User: The target is a bacterial RapZ C-terminal domain-containing protein.

Target sequence: MTELVIDLFSFGYQKSGIPEDETDNNGGFVFDCRFLPNPGREPEYADLTGKDAEVISYLEKYSQVKEFLEAAKKIVDLAIENYLERGFAHLMISFGCTGGQHRSVYCAEHMRRYLAEKPITVKLHHTELERGQP

Starting minibinder: QRKARRVLEIRRADAPDGKMTLLLVYAPVDDPDFDAMSEKVAAIMREFPPIDAEIYREPGDNQ

All structures here are model-generated, and their binding effects are predicted rather than measured. What does Y26W/I55L do to the binder?

Expert: It scores level with the starting design, which remains the current lead. On the binder's second strand, Trp26 keeps the backbone hydrogen bond to target Gly28 and reaches Asn25 and Met92, but loses tyrosine's hydrogen bond to Asp21. On the third strand, Leu55 trades target Leu36 for Tyr62 and Arg41. Gains and losses may cancel.

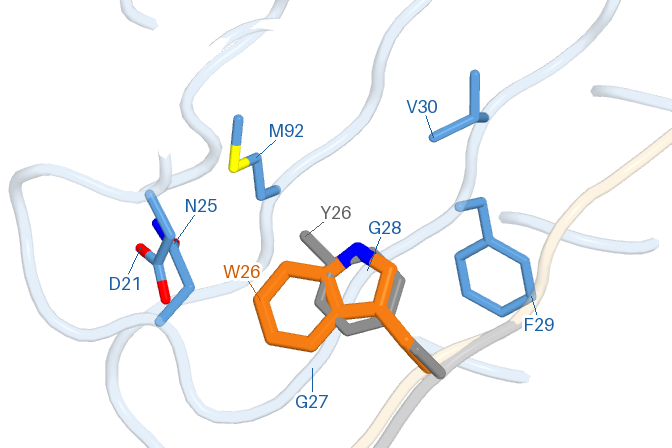
Y26W, with the old side chain gray, the new one orange, and target residues including Asp21, Gly28 and Met92 blue. Throughout, dashed lines are the polar contacts of just the one model drawn; the discussion ignores those that don't recur across predictions.

User: What about K40L/I51T?

Expert: This variant is predicted to impair binding severely. In the current lead, Lys40 on the binder's helix lies against target Leu78, and third-strand Ile51 meets target Phe35. The variant cannot be placed reliably, so there are no new contacts to explain the drop.

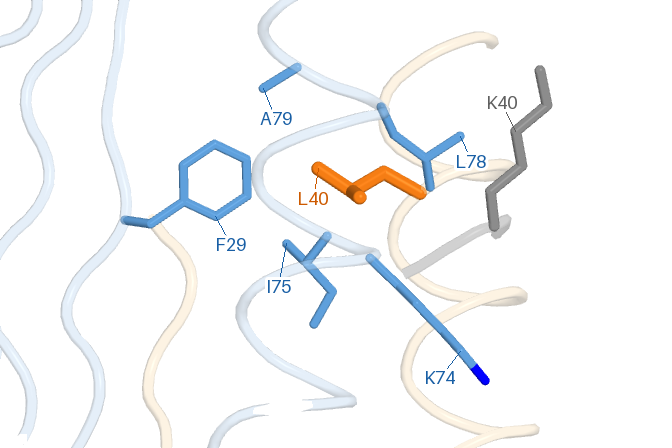
K40L laid onto the earlier design's pose, near target Lys74, Ile75 and Leu78.

User: How does Y26H/I44Q fare?

Expert: It scores far below the current lead. Binder Tyr26 normally contacts target Asp21, Gly27 and Gly28, while helix residue Ile44 nestles among target Ala71, Lys74, Ile75 and Leu78. Polar glutamine plausibly suits that largely nonpolar patch poorly, but the variant's pose is uncertain and either substitution could be responsible.

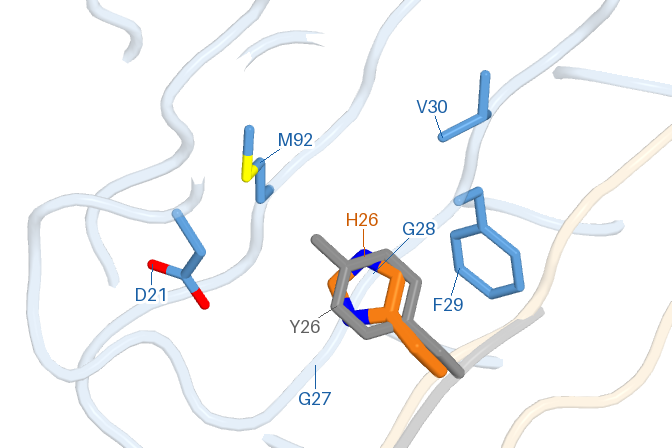
Y26H, with target Asp21, Gly27 and Gly28.

User: And V41W/I51N?

Expert: The pair is predicted to impair binding. On the binder's helix, Val41 touches only target Ile75, whereas Trp41 adds Phe29, Ala79 and a hydrogen bond to the Ile75 backbone. Binder Asn51 loses isoleucine's contact with target Phe35. That loss could matter, or tryptophan may be too bulky despite its extra contacts.

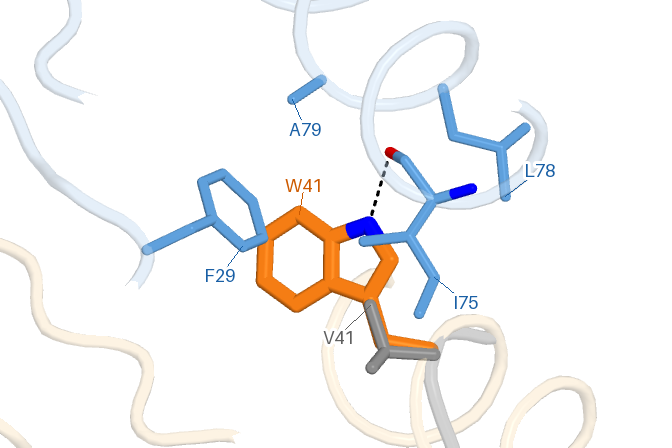
V41W among target Phe29, Ile75, Leu78 and Ala79.

User: What happens with K40N/Y56E?

Expert: Predicted binding is about the same, so neither is kept. Binder Asn40 only grazes target Leu78, and third-strand Glu56 gives up tyrosine's packing against target Phe35. Both old contacts seem dispensable, although new hydrogen bonds from binder Arg5 to target Asp21 and Thr23 may compensate.

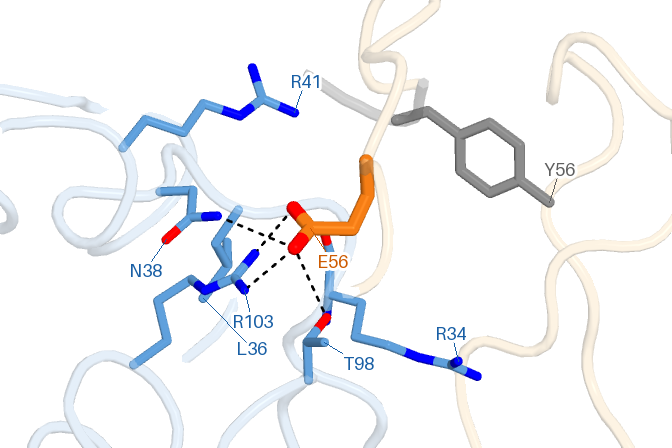
Y56E, with the old binder laid onto the new pose, near target Arg34, Leu36 and Arg41.

User: What does D31W/Q63N do?

Expert: It scores below the current lead. Binder loop residue Asp31 forms a salt bridge with target Arg86; tryptophan instead contacts target Asn82, Tyr83 and Phe88. At the binder's tail, Gln63 has only faint contacts to lose. The missing charge pair is the likelier cause, though it is not isolated.

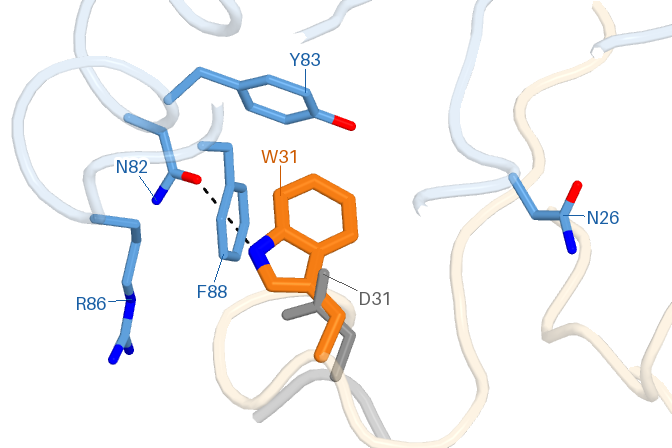
D31W beside target Asn82, Tyr83, Arg86 and Phe88.

User: How about V41I/N62D?

Expert: This is predicted to improve binding and becomes the current lead. One carbon larger than valine, binder Ile41 keeps target Ile75 and reaches Phe29, while Asp62 in the tail, like asparagine, has no stable partner. Elsewhere, binder Glu47 gains a salt bridge to target Lys74, and binder Pro49, Ile51 and Ile55 each lose a contact. Snugger hydrophobic packing or the new bridge may help, but neither substitution can take sole credit.

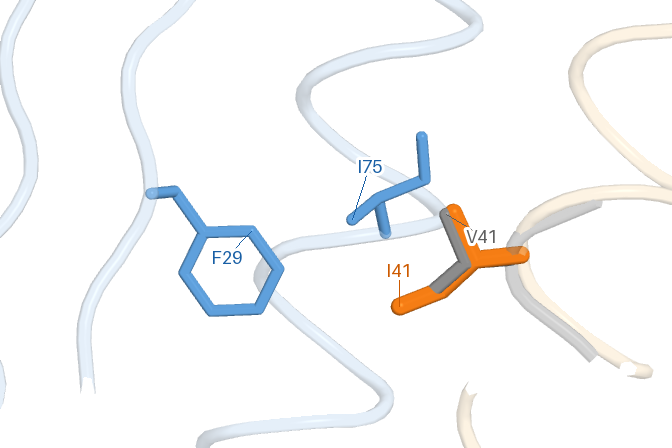
V41I with target Phe29 and Ile75.

User: What is the effect of Y26K/F48S?

Expert: It falls far below the current lead. Binder Lys26 keeps only the backbone bond to target Gly28. On the binder's helix, Phe48 rests against target Glu67 and Phe68, whereas serine merely brushes Ala71. The salt bridge from binder Glu47 also disappears. Removing both aromatic rings probably costs much buried surface.

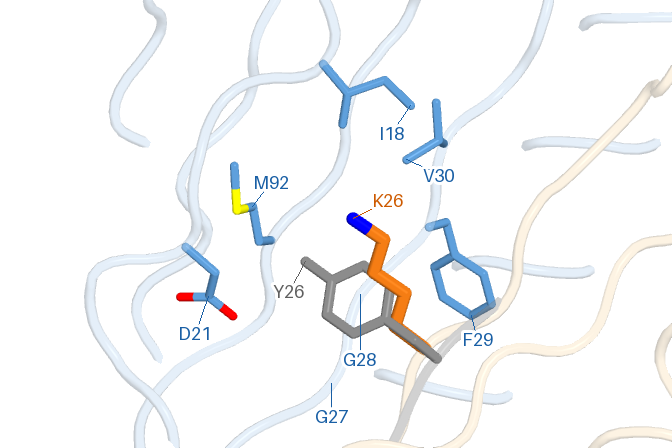
Y26K near target Asp21, Gly27, Gly28 and Val30.

User: And D17P/P49A?

Expert: It scores above the current lead and replaces it, so both substitutions join V41I/N62D. Neither binder loop position holds a steady target contact before or after, and binder Leu24 loses its packing against target Val30, so the contacts do not explain the gain. Proline restricts the backbone, making altered loop shape one possibility.

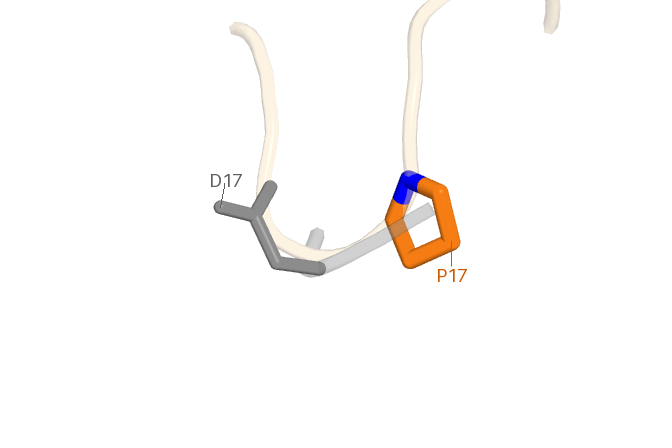
D17P, with no target residue close enough to draw.

User: What comes of L23W/A27W?

Expert: The variant is predicted to impair binding greatly. On the binder's second strand, Leu23 fits against target Phe29 and Phe31; Trp23 keeps Phe31 but exchanges Phe29 for Phe35 and Phe68. Further along, Trp27 reaches target Tyr83, where alanine only skims Asn26 and Gly27. Binder Met20 and Leu22 lose target Phe35, suggesting that the large rings disturb the strand's fit.

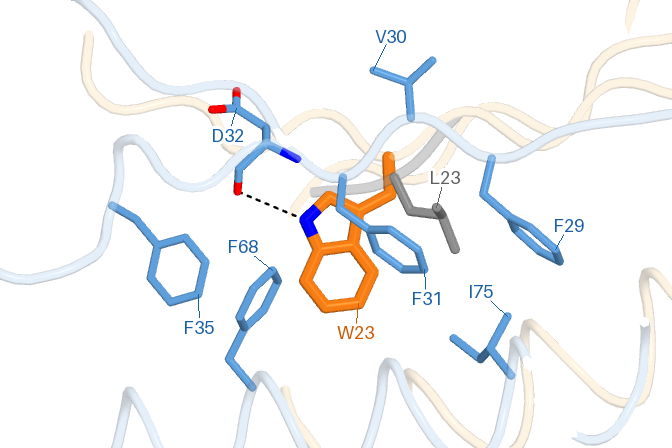
L23W among target Phe29, Phe31, Phe35 and Phe68.

User: How does R12S/V25E compare?

Expert: It scores about the same, and the current lead stands. First-strand Ser12 sheds only arginine's marginal contacts. On the binder's second strand, Glu25 lies against target Phe29 as valine does, perhaps through the nonpolar part of its side chain.

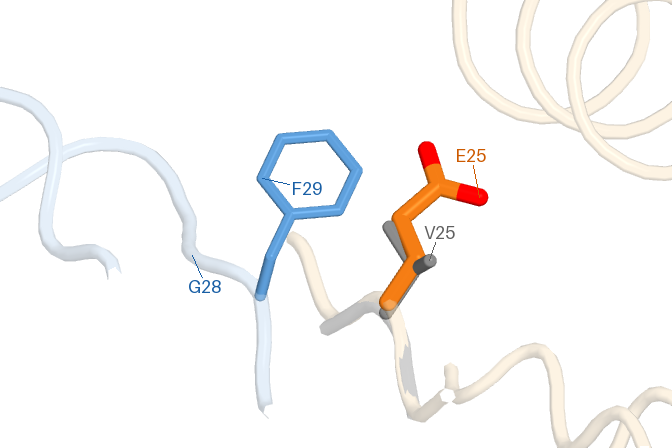
V25E beside target Gly28 and Phe29.

User: What about D31G/I41V?

Expert: Together they are predicted to impair binding. Binder Gly31 cannot form the salt bridge to target Arg86, and binder Asp33 stops packing against that arginine. Binder Val41 keeps target Ile75 but loses Phe29. Either change could contribute, although the result echoes the earlier removal of Asp31.

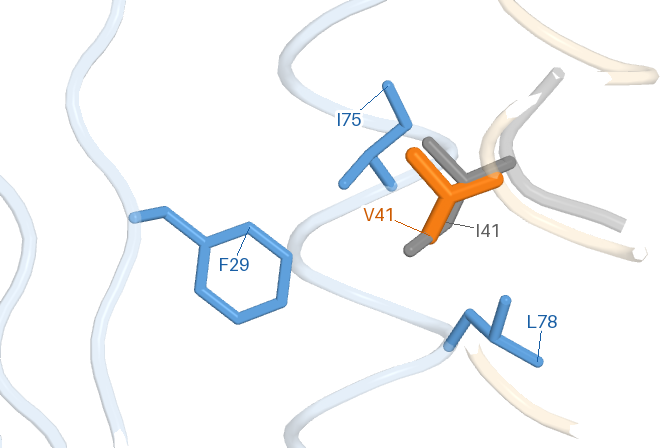
I41V with target Phe29, Ile75 and Leu78.

User: And L24I/I41V?

Expert: Predicted binding is essentially unchanged, as is the current lead. Second-strand Ile24 keeps the backbone bond to target Val30 and adds packing there, while binder Val41 again loses target Phe29. Either the effects offset or valine costs little, which would point toward Gly31 in the previous variant.

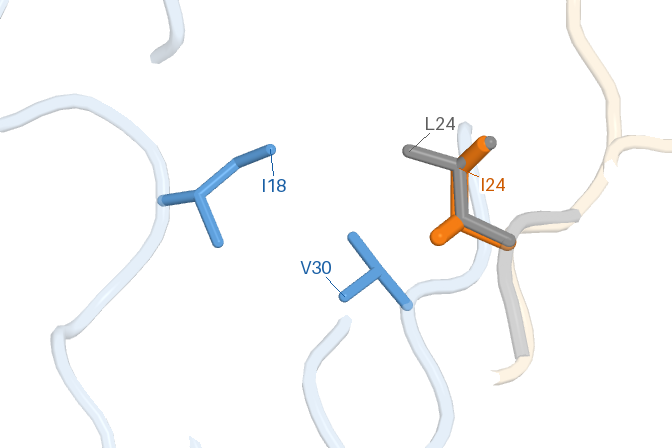
L24I near target Ile18 and Val30.

User: What does A4P/M20E do?

Expert: It scores on a par with the current lead and is not adopted. Both sit in binder loops: Pro4 gains a glancing contact with target Asn26, and Glu20 loses methionine's packing against target Phe35. That hydrophobic contact appears to contribute little.

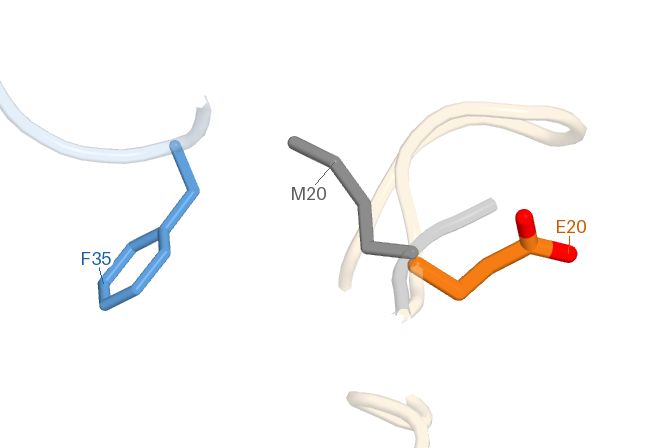
M20E beside target Phe35.

User: How does R5K/L23Y turn out?

Expert: It scores far below the current lead. First-strand Lys5 loses only a faint touch on target Asn26. Binder Tyr23 keeps target Phe31 but swaps Phe29 for Phe68, much as tryptophan does. Both variants carry another substitution, yet together they suggest that leucine fits this aromatic cluster better than a large ring.

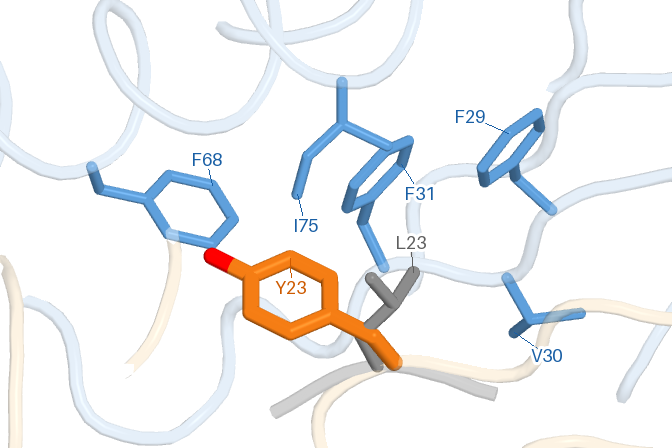
L23Y among target Phe29, Phe31 and Phe68.

User: What happens with P28S/M37A?

Expert: There is little predicted change, so neither carries forward. Second-strand Ser28, like proline, hardly reaches the target. On the binder's helix, Ala37 gives up methionine's contacts with target Leu78 and Asn82. These seem optional, though regained contacts at binder Leu24 and Tyr26 may mask a cost.

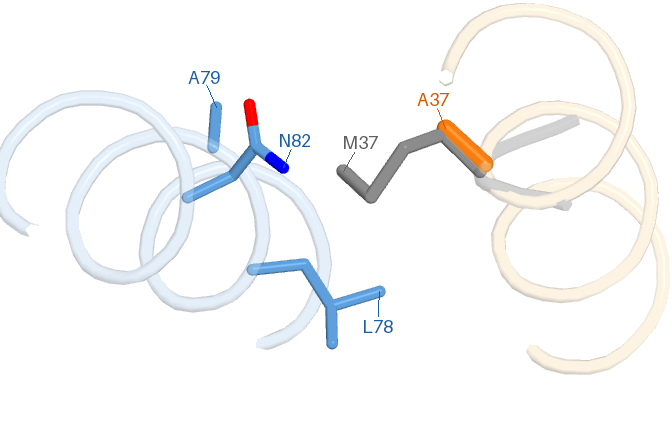
M37A near target Leu78, Ala79 and Asn82.

User: And A4E/L24V?

Expert: This scores alongside the current lead without displacing it. Binder position 4 stays free of the target, and Val24 preserves the backbone bond to target Val30. That bond needs no particular side chain, which may explain why leucine, isoleucine and valine all serve.

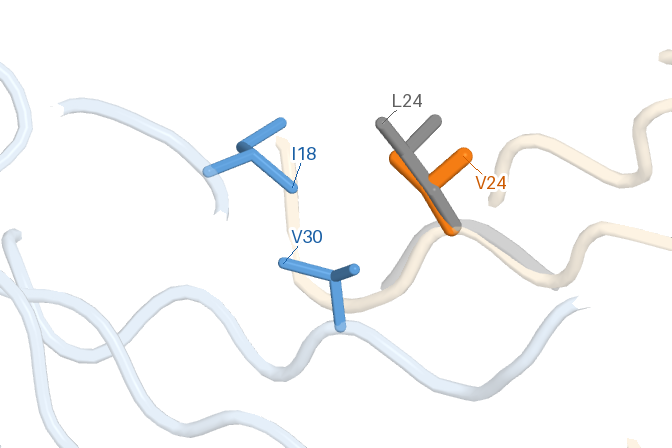
L24V with target Ile18 and Val30.

User: What about A4D/D62N?

Expert: Predicted binding holds steady, and the current lead stays. Neither binder loop position engages the target before or after. Restoring Asn62 at no apparent cost hints that Ile41 matters more in the V41I/N62D gain, although the neutral L24I/I41V leaves that unsettled.

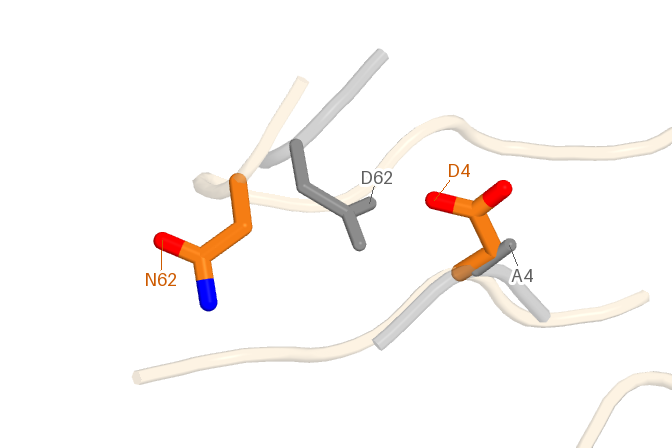
A4D/D62N, with no target residue near enough to show.

User: How does D33W/I41L fare?

Expert: It is predicted to impair binding. On the binder's helix, Trp33 still leans on target Arg86 but loses aspartate's salt bridge to it and the hydrogen bond to Asn82. Binder Leu41 retains target Ile75 without reaching Phe29. The lost polar bonds, leucine's different branching, or both may be responsible.

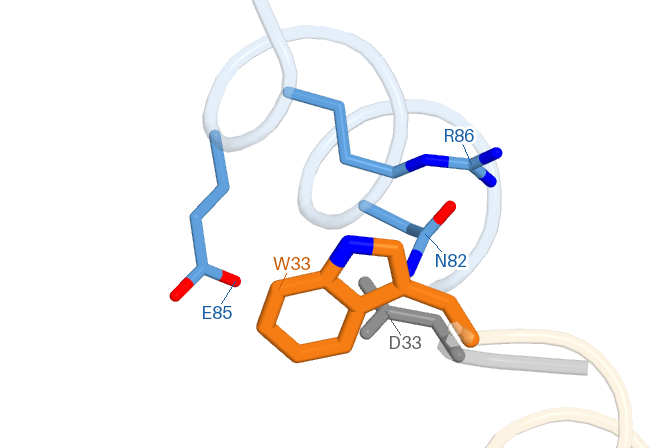
D33W beside target Asn82, Glu85 and Arg86.

User: Which design is best overall?

Expert: The one carrying D17P/V41I/P49A/N62D, which scores far above the start and has a confidently modelled interface.

Final sequence: QRKARRVLEIRRADAPPGKMTLLLVYAPVDDPDFDAMSEKIAAIMREFAPIDAEIYREPGDDQ

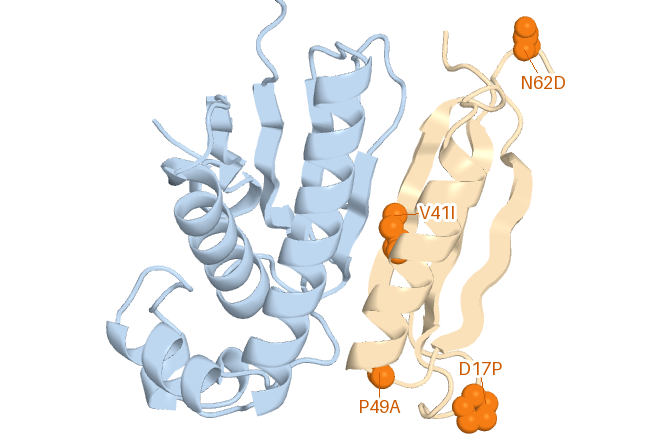
The final complex, with the target pale blue, the binder pale orange and side chains that differ from the start as orange spheres.

User: What does this target want from a binder?

Expert: The predictions favor a strand that pairs with the target's own, backed by a helix covering the neighboring hydrophobic surface. Binder Leu22, Leu24 and Tyr26 make backbone hydrogen bonds to target Asp32, Val30 and Gly28, respectively. Along that binder strand, leucine is favored at 23, against target Phe29 and Phe31. Position 24 accepts several aliphatic side chains, and 26 suits tyrosine or tryptophan.

On the binder's helix, the favored residues are a compact, branched Ile41 against target Phe29 and Ile75, a nonpolar Ile44 against target Ile75 and Leu78, and an aromatic Phe48 against target Phe35 and Phe68. Acidic binder residues complete the interface, with Asp31 and Asp33 pairing with target Arg86, and Glu47 with target Lys74. Binder Pro17 and Ala49 are favored together despite lacking steady contacts, while positions 4, 12, 20, 25, 28, 37 and 56 appear tolerant.

Because the substitutions come in pairs, these preferences are inferences. The predictions argue against large rings at binder positions 23 and 41, polar replacements at 44, 48 and possibly 51, histidine or lysine at 26, and removing either aspartate that faces target Arg86.